The site on the flagellar export protein FliJ from Breoghania posed a problem of mixed chemistry. Its helices presented leucine, isoleucine, methionine and tryptophan among glutamines, serines and arginines, so a binder had to cover greasy surface without stranding polar groups away from water.

Target sequence: MSDRLRQINRILKLQNQLHQLSEWMLVSLDRKNQTLMENQERVLVSLSGGDLALHDRFIRNASRRLKTIAAEQSQVIAARQSVEEGLQRQERMMEVTRRQLGRVEKDARAAEEKQQLTLVIDSVLTKREASLAQAPAAKLKHK

The starting design was a 64-residue minibinder that met FliJ through helices 1 and 3.

Starting sequence: MLARRLKRIVRAVSDLIRESGNSDAAAVDRAYDALDESGDDDNEEGIEEAVSDLSPLLFRALIS

All structures and outcomes here came from computed predictions of the interface, with no affinity measured. A script made each mutant from the template, the best design up to that point.

## Mutant 1

Leu2Met changed a helix 1 residue lying against target Leu21 and Trp24, while Asp53Lys changed a helix 3 residue with no steady partner. Predicted affinity rose, and this became the template. Met2 kept both contacts, Lys53 made none, and binder Arg5 left Trp24. Methionine's flexibility or the charge reversal may have contributed, but the contacts did not explain the gain.

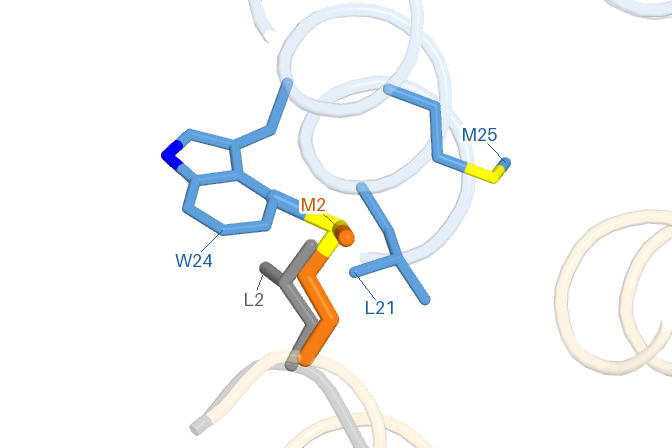
Leu2Met beside target Leu21, Trp24 and Met25, with the old side chain gray, the new one orange and target residues blue. Throughout, dashed lines are the polar contacts of just the one model drawn; the text counts only contacts that most of the models share.

## Mutant 2

Leu6Tyr, Leu16Ala and Leu62Pro came together. Leu6 had touched target Leu21, and Leu16 target Arg10 and Ile11. Leu62 had nestled among target Ile8, Ile11, Val96, Thr97 and Gln100, with a backbone hydrogen bond to Arg4. Predicted affinity fell sharply, and the template stayed. The binder could not be placed reliably. Proline may have distorted helix 3, though the bulkier tyrosine or shorter alanine could also have been responsible.

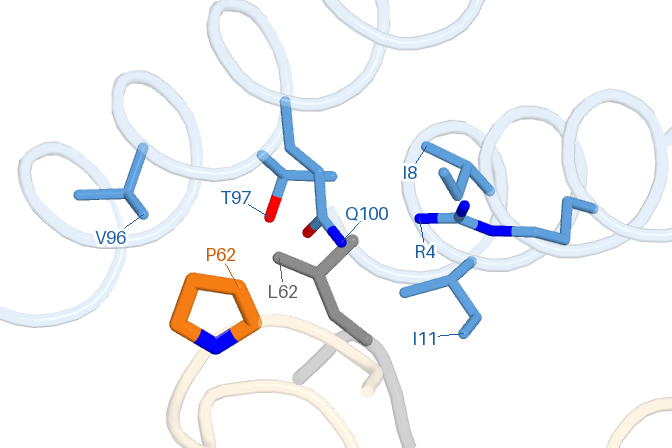
Leu62Pro with target Arg4, Ile8, Ile11, Val96, Thr97 and Gln100.

## Mutant 3

Asp15Glu altered a residue grazing target Arg10, and Ser55Asn one grazing target Leu18, Gln90 and Met93. The predicted effect was neutral, and neither was kept. Asn55 hydrogen-bonded to Gln90, while binder Ser20 lost its bond to target Gln7, possibly an even trade.

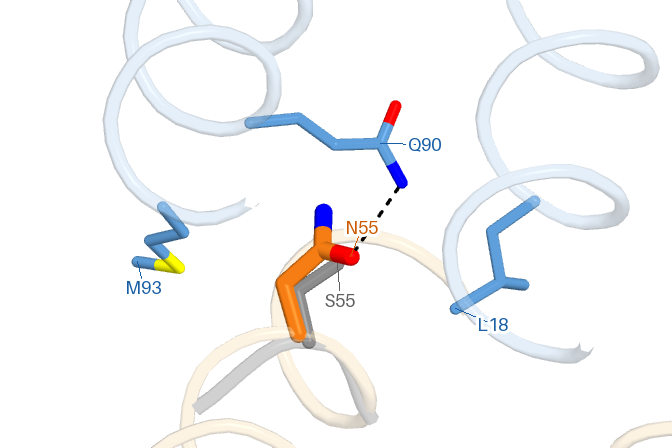
Ser55Asn near target Leu18, Gln90 and Met93.

## Mutant 4

Val51Asn and Leu58Tyr fell in helix 3, where Val51 had met target Leu18, and Leu58 target Ile11, Leu14 and Gln15. The pair was predicted to weaken binding greatly and was dropped. No dependable binding geometry emerged. A polar amide and a large ring probably suited this aliphatic surface poorly.

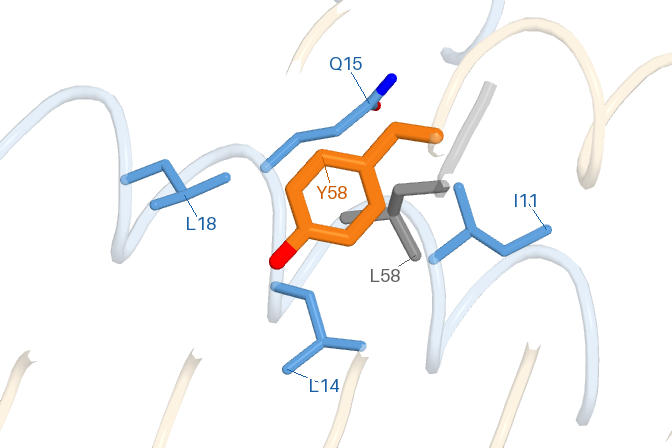
Leu58Tyr with target Ile11, Leu14, Gln15 and Leu18.

## Mutant 5

Val51Asn, opposite target Leu18, was next paired with Leu58Ile, at the contact with target Ile11, Leu14 and Gln15. The predicted effect was strongly negative, leaving the template unchanged. Asn51 hydrogen-bonded to target Ser22, Gln90 and the Leu18 backbone. Ile58 exchanged Gln15 for Leu18, and binder Leu62 lost target Val96. The new bonds may not have repaid the cost of stripping water from the amide, or isoleucine's branching may have disturbed the fit.

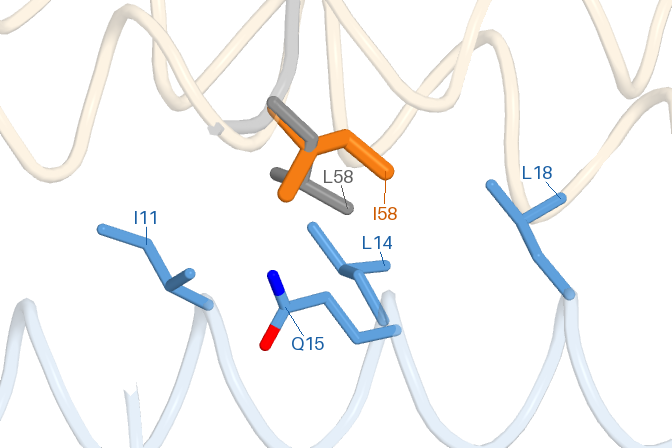
Leu58Ile with target Ile11, Leu14, Gln15 and Leu18.

## Mutant 6

Met2Arg changed the contact with target Leu21 and Trp24, and Phe59Tyr the helix 3 contact with target Met93 and Val96. Expected to reduce affinity, the pair was discarded. Both residues kept their partners. Binder Ser20 lost its bond to target Gln7, but mutant 3 had tolerated that. Added charge or a hydroxyl beside nonpolar groups seemed a likelier cause.

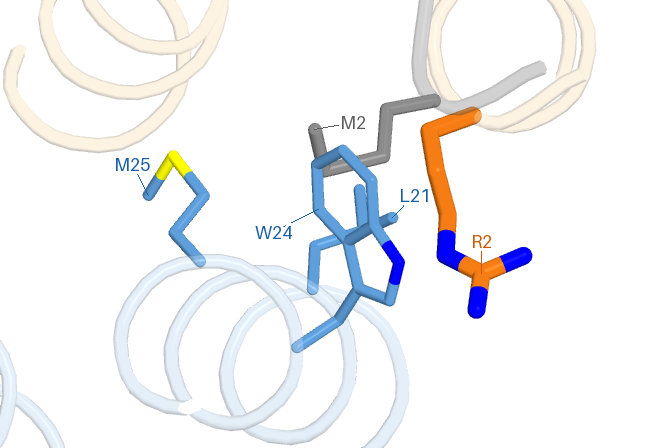
Met2Arg beside target Leu21, Trp24 and Met25.

## Mutant 7

Leu58Asn and Leu62Asn replaced leucines that shared target Ile11 and together reached Ile8, Leu14 and Val96. Predicted affinity dropped steeply, so the leucines stayed. The binder's position became uncertain. Asparagine is roughly leucine-shaped but polar, which suggested that this patch needed hydrophobic cover.

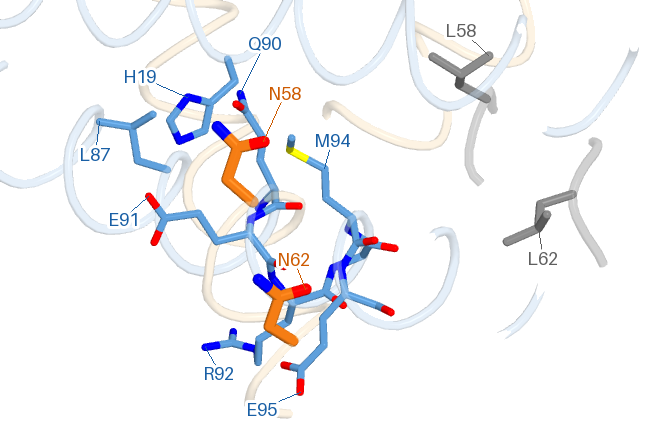
Leu58Asn and Leu62Asn laid onto the template's pose, with target residues including His19, Leu87, Gln90 and Met93.

## Mutant 8

Leu16Met, at the contact with target Arg10 and Ile11, accompanied Phe59Tyr, at the contact with target Met93 and Val96. The combination was expected to hurt and was not kept. Those contacts persisted, though binder Ser20 again lost target Gln7. A second setback involving Tyr59 cast suspicion on its hydroxyl without isolating it.

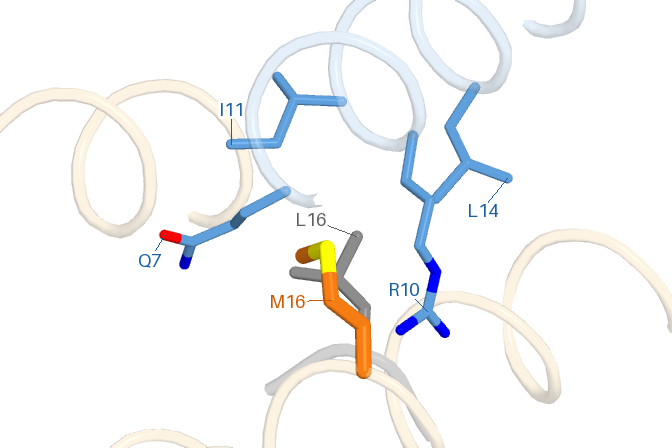
Leu16Met with target Gln7, Arg10, Ile11 and Leu14.

## Mutant 9

This mutant combined Asp15Thr, Glu48Leu and Phe59Thr. Asp15 had brushed target Arg10, Glu48 had rested against target Met25 and Val83, and Phe59 had covered target Met93 and Val96. The set was predicted to weaken binding severely and was rejected. The modelled complex was too uncertain to interpret, but loss of the aromatic ring was one plausible cause.

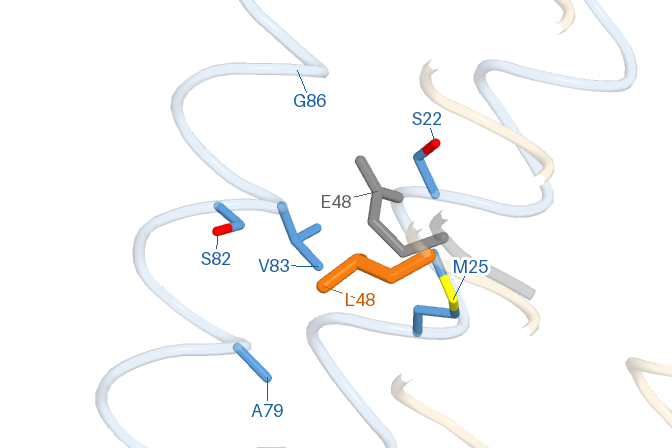
Glu48Leu with target Ser22, Met25, Ser82 and Val83 among its neighbours.

## Mutant 10

Leu54Val shortened a helix 3 residue touching target Leu18, and Phe59Tyr modified the ring against target Met93 and Val96. Predicted affinity fell far below that of the template, which stood. No trustworthy arrangement was found. Valine's shorter reach and lower helix propensity may have compounded a cost from tyrosine.

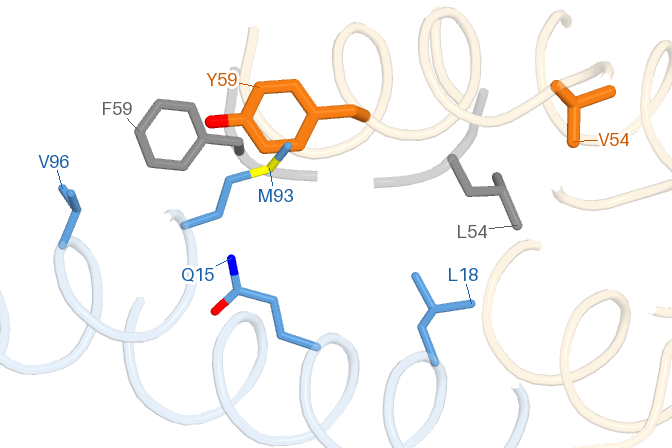
Leu54Val and Phe59Tyr laid onto the template's pose, with target Gln15, Leu18, Met93 and Val96.

## Mutant 11

Met2His replaced a partner of target Leu21 and Trp24, and Val51Leu enlarged a partner of target Leu18. The pair was expected to reduce affinity greatly and was set aside. His2 added a hydrogen bond to Trp24, and Leu51 also reached target Leu21 and Ser22. Binder Glu48 gained a bond to target Ser82, but binder Ser20 and Glu44 lost theirs to target Gln7 and Ser28. The larger leucine may have pushed the helices out of alignment, or histidine may have been too polar.

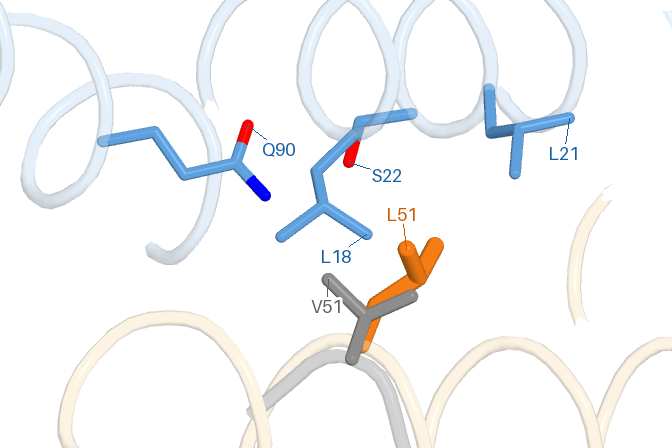
Val51Leu with target Leu18, Leu21, Ser22 and Gln90.

## Mutant 12

Glu19Asp shortened helix 1's salt-bridge partner for target Arg10, and Glu48Asn neutralized the residue against target Met25 and Val83. The predicted effect was positive, and both entered the template. Asp19 preserved the bridge, Asn48 kept its contacts and hydrogen-bonded to target Ser82, and binder Arg5 regained target Trp24. A neutral amide plausibly suited the partly greasy surroundings better than a carboxylate, though neither mutation was tested alone.

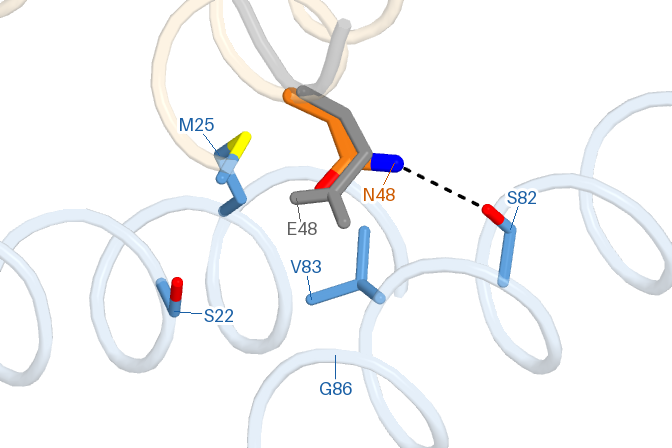
Glu48Asn with target Ser22, Met25, Ser82, Val83 and Gly86.

## Mutant 13

Leu6Ala and Ile17Leu in helix 1 joined Glu44Ile in helix 3. Leu6 had touched target Leu21, Ile17 had no steady partner, and Glu44 had hydrogen-bonded to target Ser28 while contacting Leu29. The trio was expected to enhance affinity and became the template. Ala6 still met Leu21, Leu17 stayed unengaged, and Ile44 lay against target Met25 and Leu29.

Binder Val13 and Leu16 took over target Leu14 from binder Ala12, while binder Met2 lost Leu21 and binder Leu54 lost target Leu18. Better hydrophobic matching by isoleucine, or helix 1 resettling around alanine, could have explained the gain.

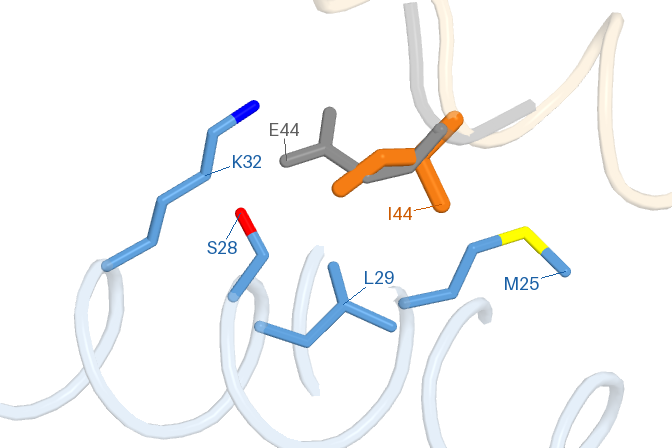
Glu44Ile with target Met25, Ser28, Leu29 and Lys32.

## Mutant 14

Met1Gly and Arg5Val trimmed N-terminal residues that leaned on target Trp24. Predicted affinity held about level, and the template was retained. Gly1 only grazed the ring while Val5 maintained contact, suggesting that neither long side chain was essential.

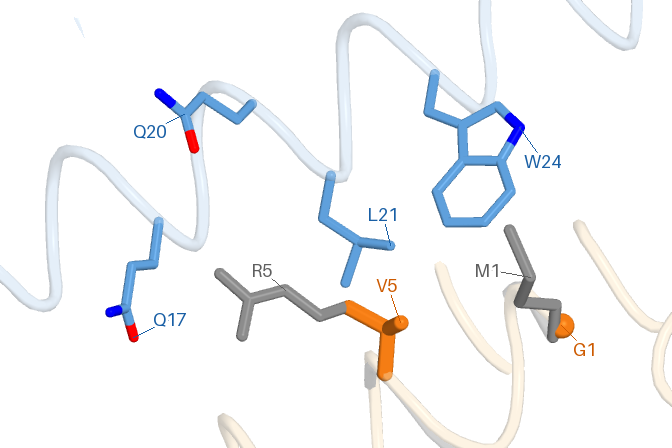
Met1Gly and Arg5Val with target Gln17, Gln20, Leu21 and Trp24.

## Mutant 15

Met1Gly, at the target Trp24 contact, returned with Ala3Ile and Gly46Val, at helical positions lacking steady partners. They were expected neither to help nor to hurt and were not adopted. Gly1 nearly lost Trp24, and binder Val51 gained target Leu21. Ile3 and Val46 remained unengaged, so their added bulk probably covered little of FliJ.

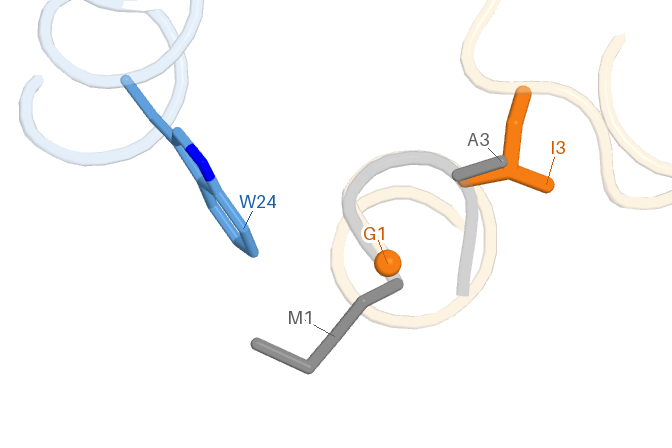
Met1Gly and Ala3Ile beside target Trp24.

## Mutant 16

Ala12Asp altered a helix 1 residue skimming target Leu14, and Ala61Leu a helix 3 residue skimming target Gln7 and Ile11. Predicted binding hardly changed, so both alanines stayed. Asp12 remained peripheral. Leu61 engaged Ile11 and binder Leu62 gained target Val96, but binder Leu58 lost Ile11, so packing seemed merely redistributed.

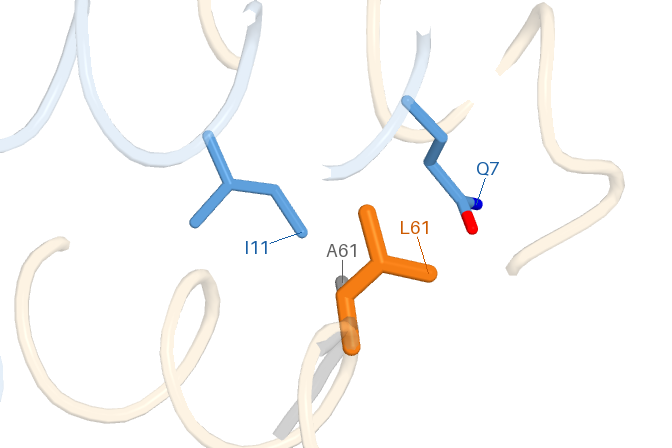
Ala61Leu beside target Gln7 and Ile11.

## Mutant 17

Val13Thr changed a helix 1 contact with target Leu14, and Ser52Asp a helix 3 residue just within reach of target Arg89. The predicted effect was negligible, and neither was kept. Asp52 formed a salt bridge with Arg89, while Thr13 loosened from Leu14. Binder Leu54 regained target Leu18 as binder Ile47 lost target Leu21. Gains and losses may have cancelled.

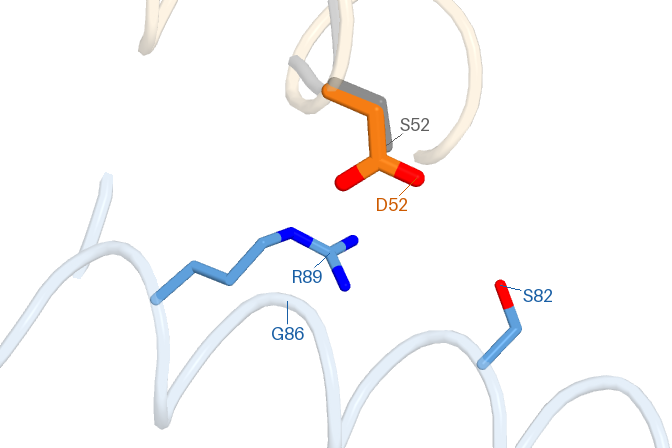
Ser52Asp with target Ser82, Gly86 and Arg89.

## Mutant 18

Arg5Val, at the target Trp24 contact, was combined with Ala61Leu, at the fringe of target Gln7 and Ile11. Predicted affinity was essentially unchanged, and the template stood. Val5 held Trp24, binder Leu62 gained target Val96, and Leu61 again took Ile11 from binder Leu58, suggesting that these leucines competed for one surface.

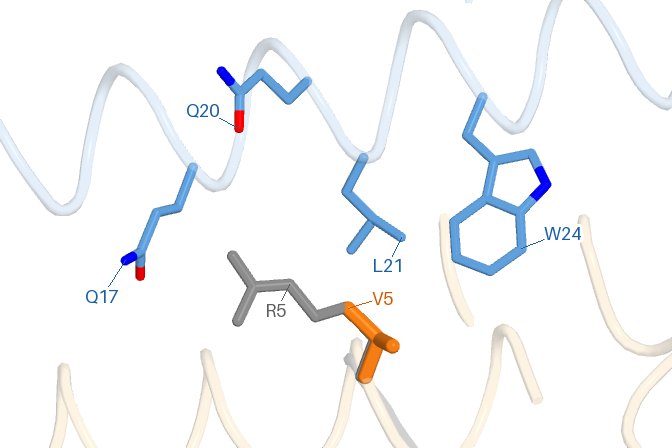
Arg5Val with target Gln17, Gln20, Leu21 and Trp24.

## Mutant 19

Asp29Glu in helix 2 and Glu45Pro in helix 3 changed residues with no lasting target contact. No appreciable effect on binding was predicted, and neither was carried forward. Both stayed off the interface. Proline was perhaps tolerated because it lay near the helix's start, where its missing backbone NH matters less.

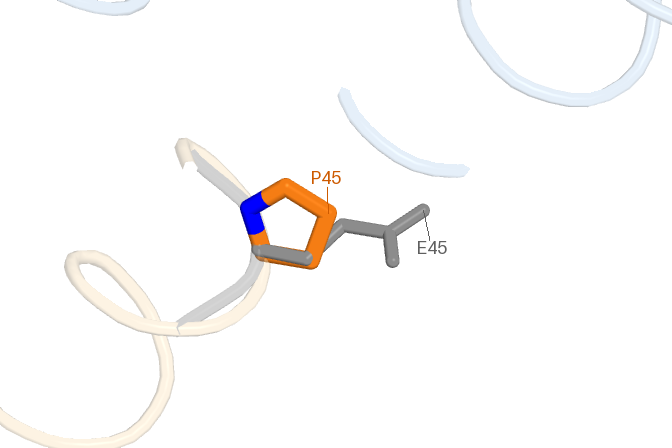
Glu45Pro, with no target residue close enough to draw.

## The final design

The best design was mutant 13, with predicted affinity far above the start. It carried Leu2Met, Leu6Ala, Ile17Leu, Glu19Asp, Glu44Ile, Glu48Asn and Asp53Lys.

Final sequence: MMARRAKRIVRAVSDLLRDSGNSDAAAVDRAYDALDESGDDDNIEGINEAVSKLSPLLFRALIS

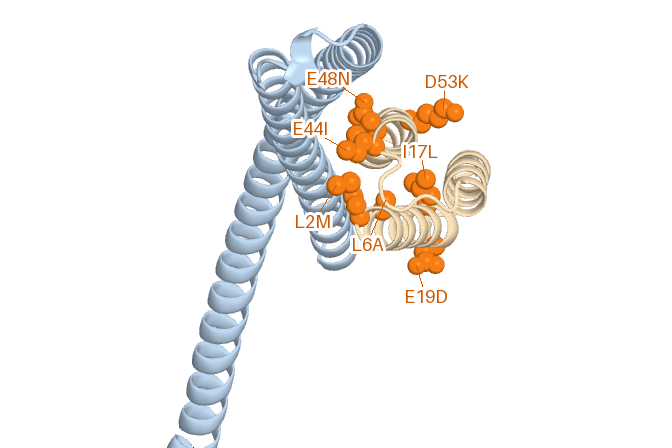
The final complex, with the target pale blue, the binder pale orange and side chains that differ from the start as orange spheres.

The predictions favored a closely fitted hydrophobic face on binder helix 3: compact Val51 against target Leu18, Leu58 and Leu62 around target Ile11, Phe59 over target Met93 and Val96, and Ile44 and Ile47 by target Met25. On helix 1, they favored nonpolar Met2, Ala6, Ile9, Val13 and Leu16 along the target's stripe from Trp24 to Ile11. The preferred polar partners were short, with acidic Asp19 facing target Arg10 and neutral Asn48 facing target Ser82.

The predictions disfavored mutants that added polarity or changed shape at binder positions 51, 58, 59 and 62, although these mutations always came in combinations. Extra hydrogen bonds did not rescue such mutants, and added bulk or a new salt bridge at the rim brought no net predicted gain.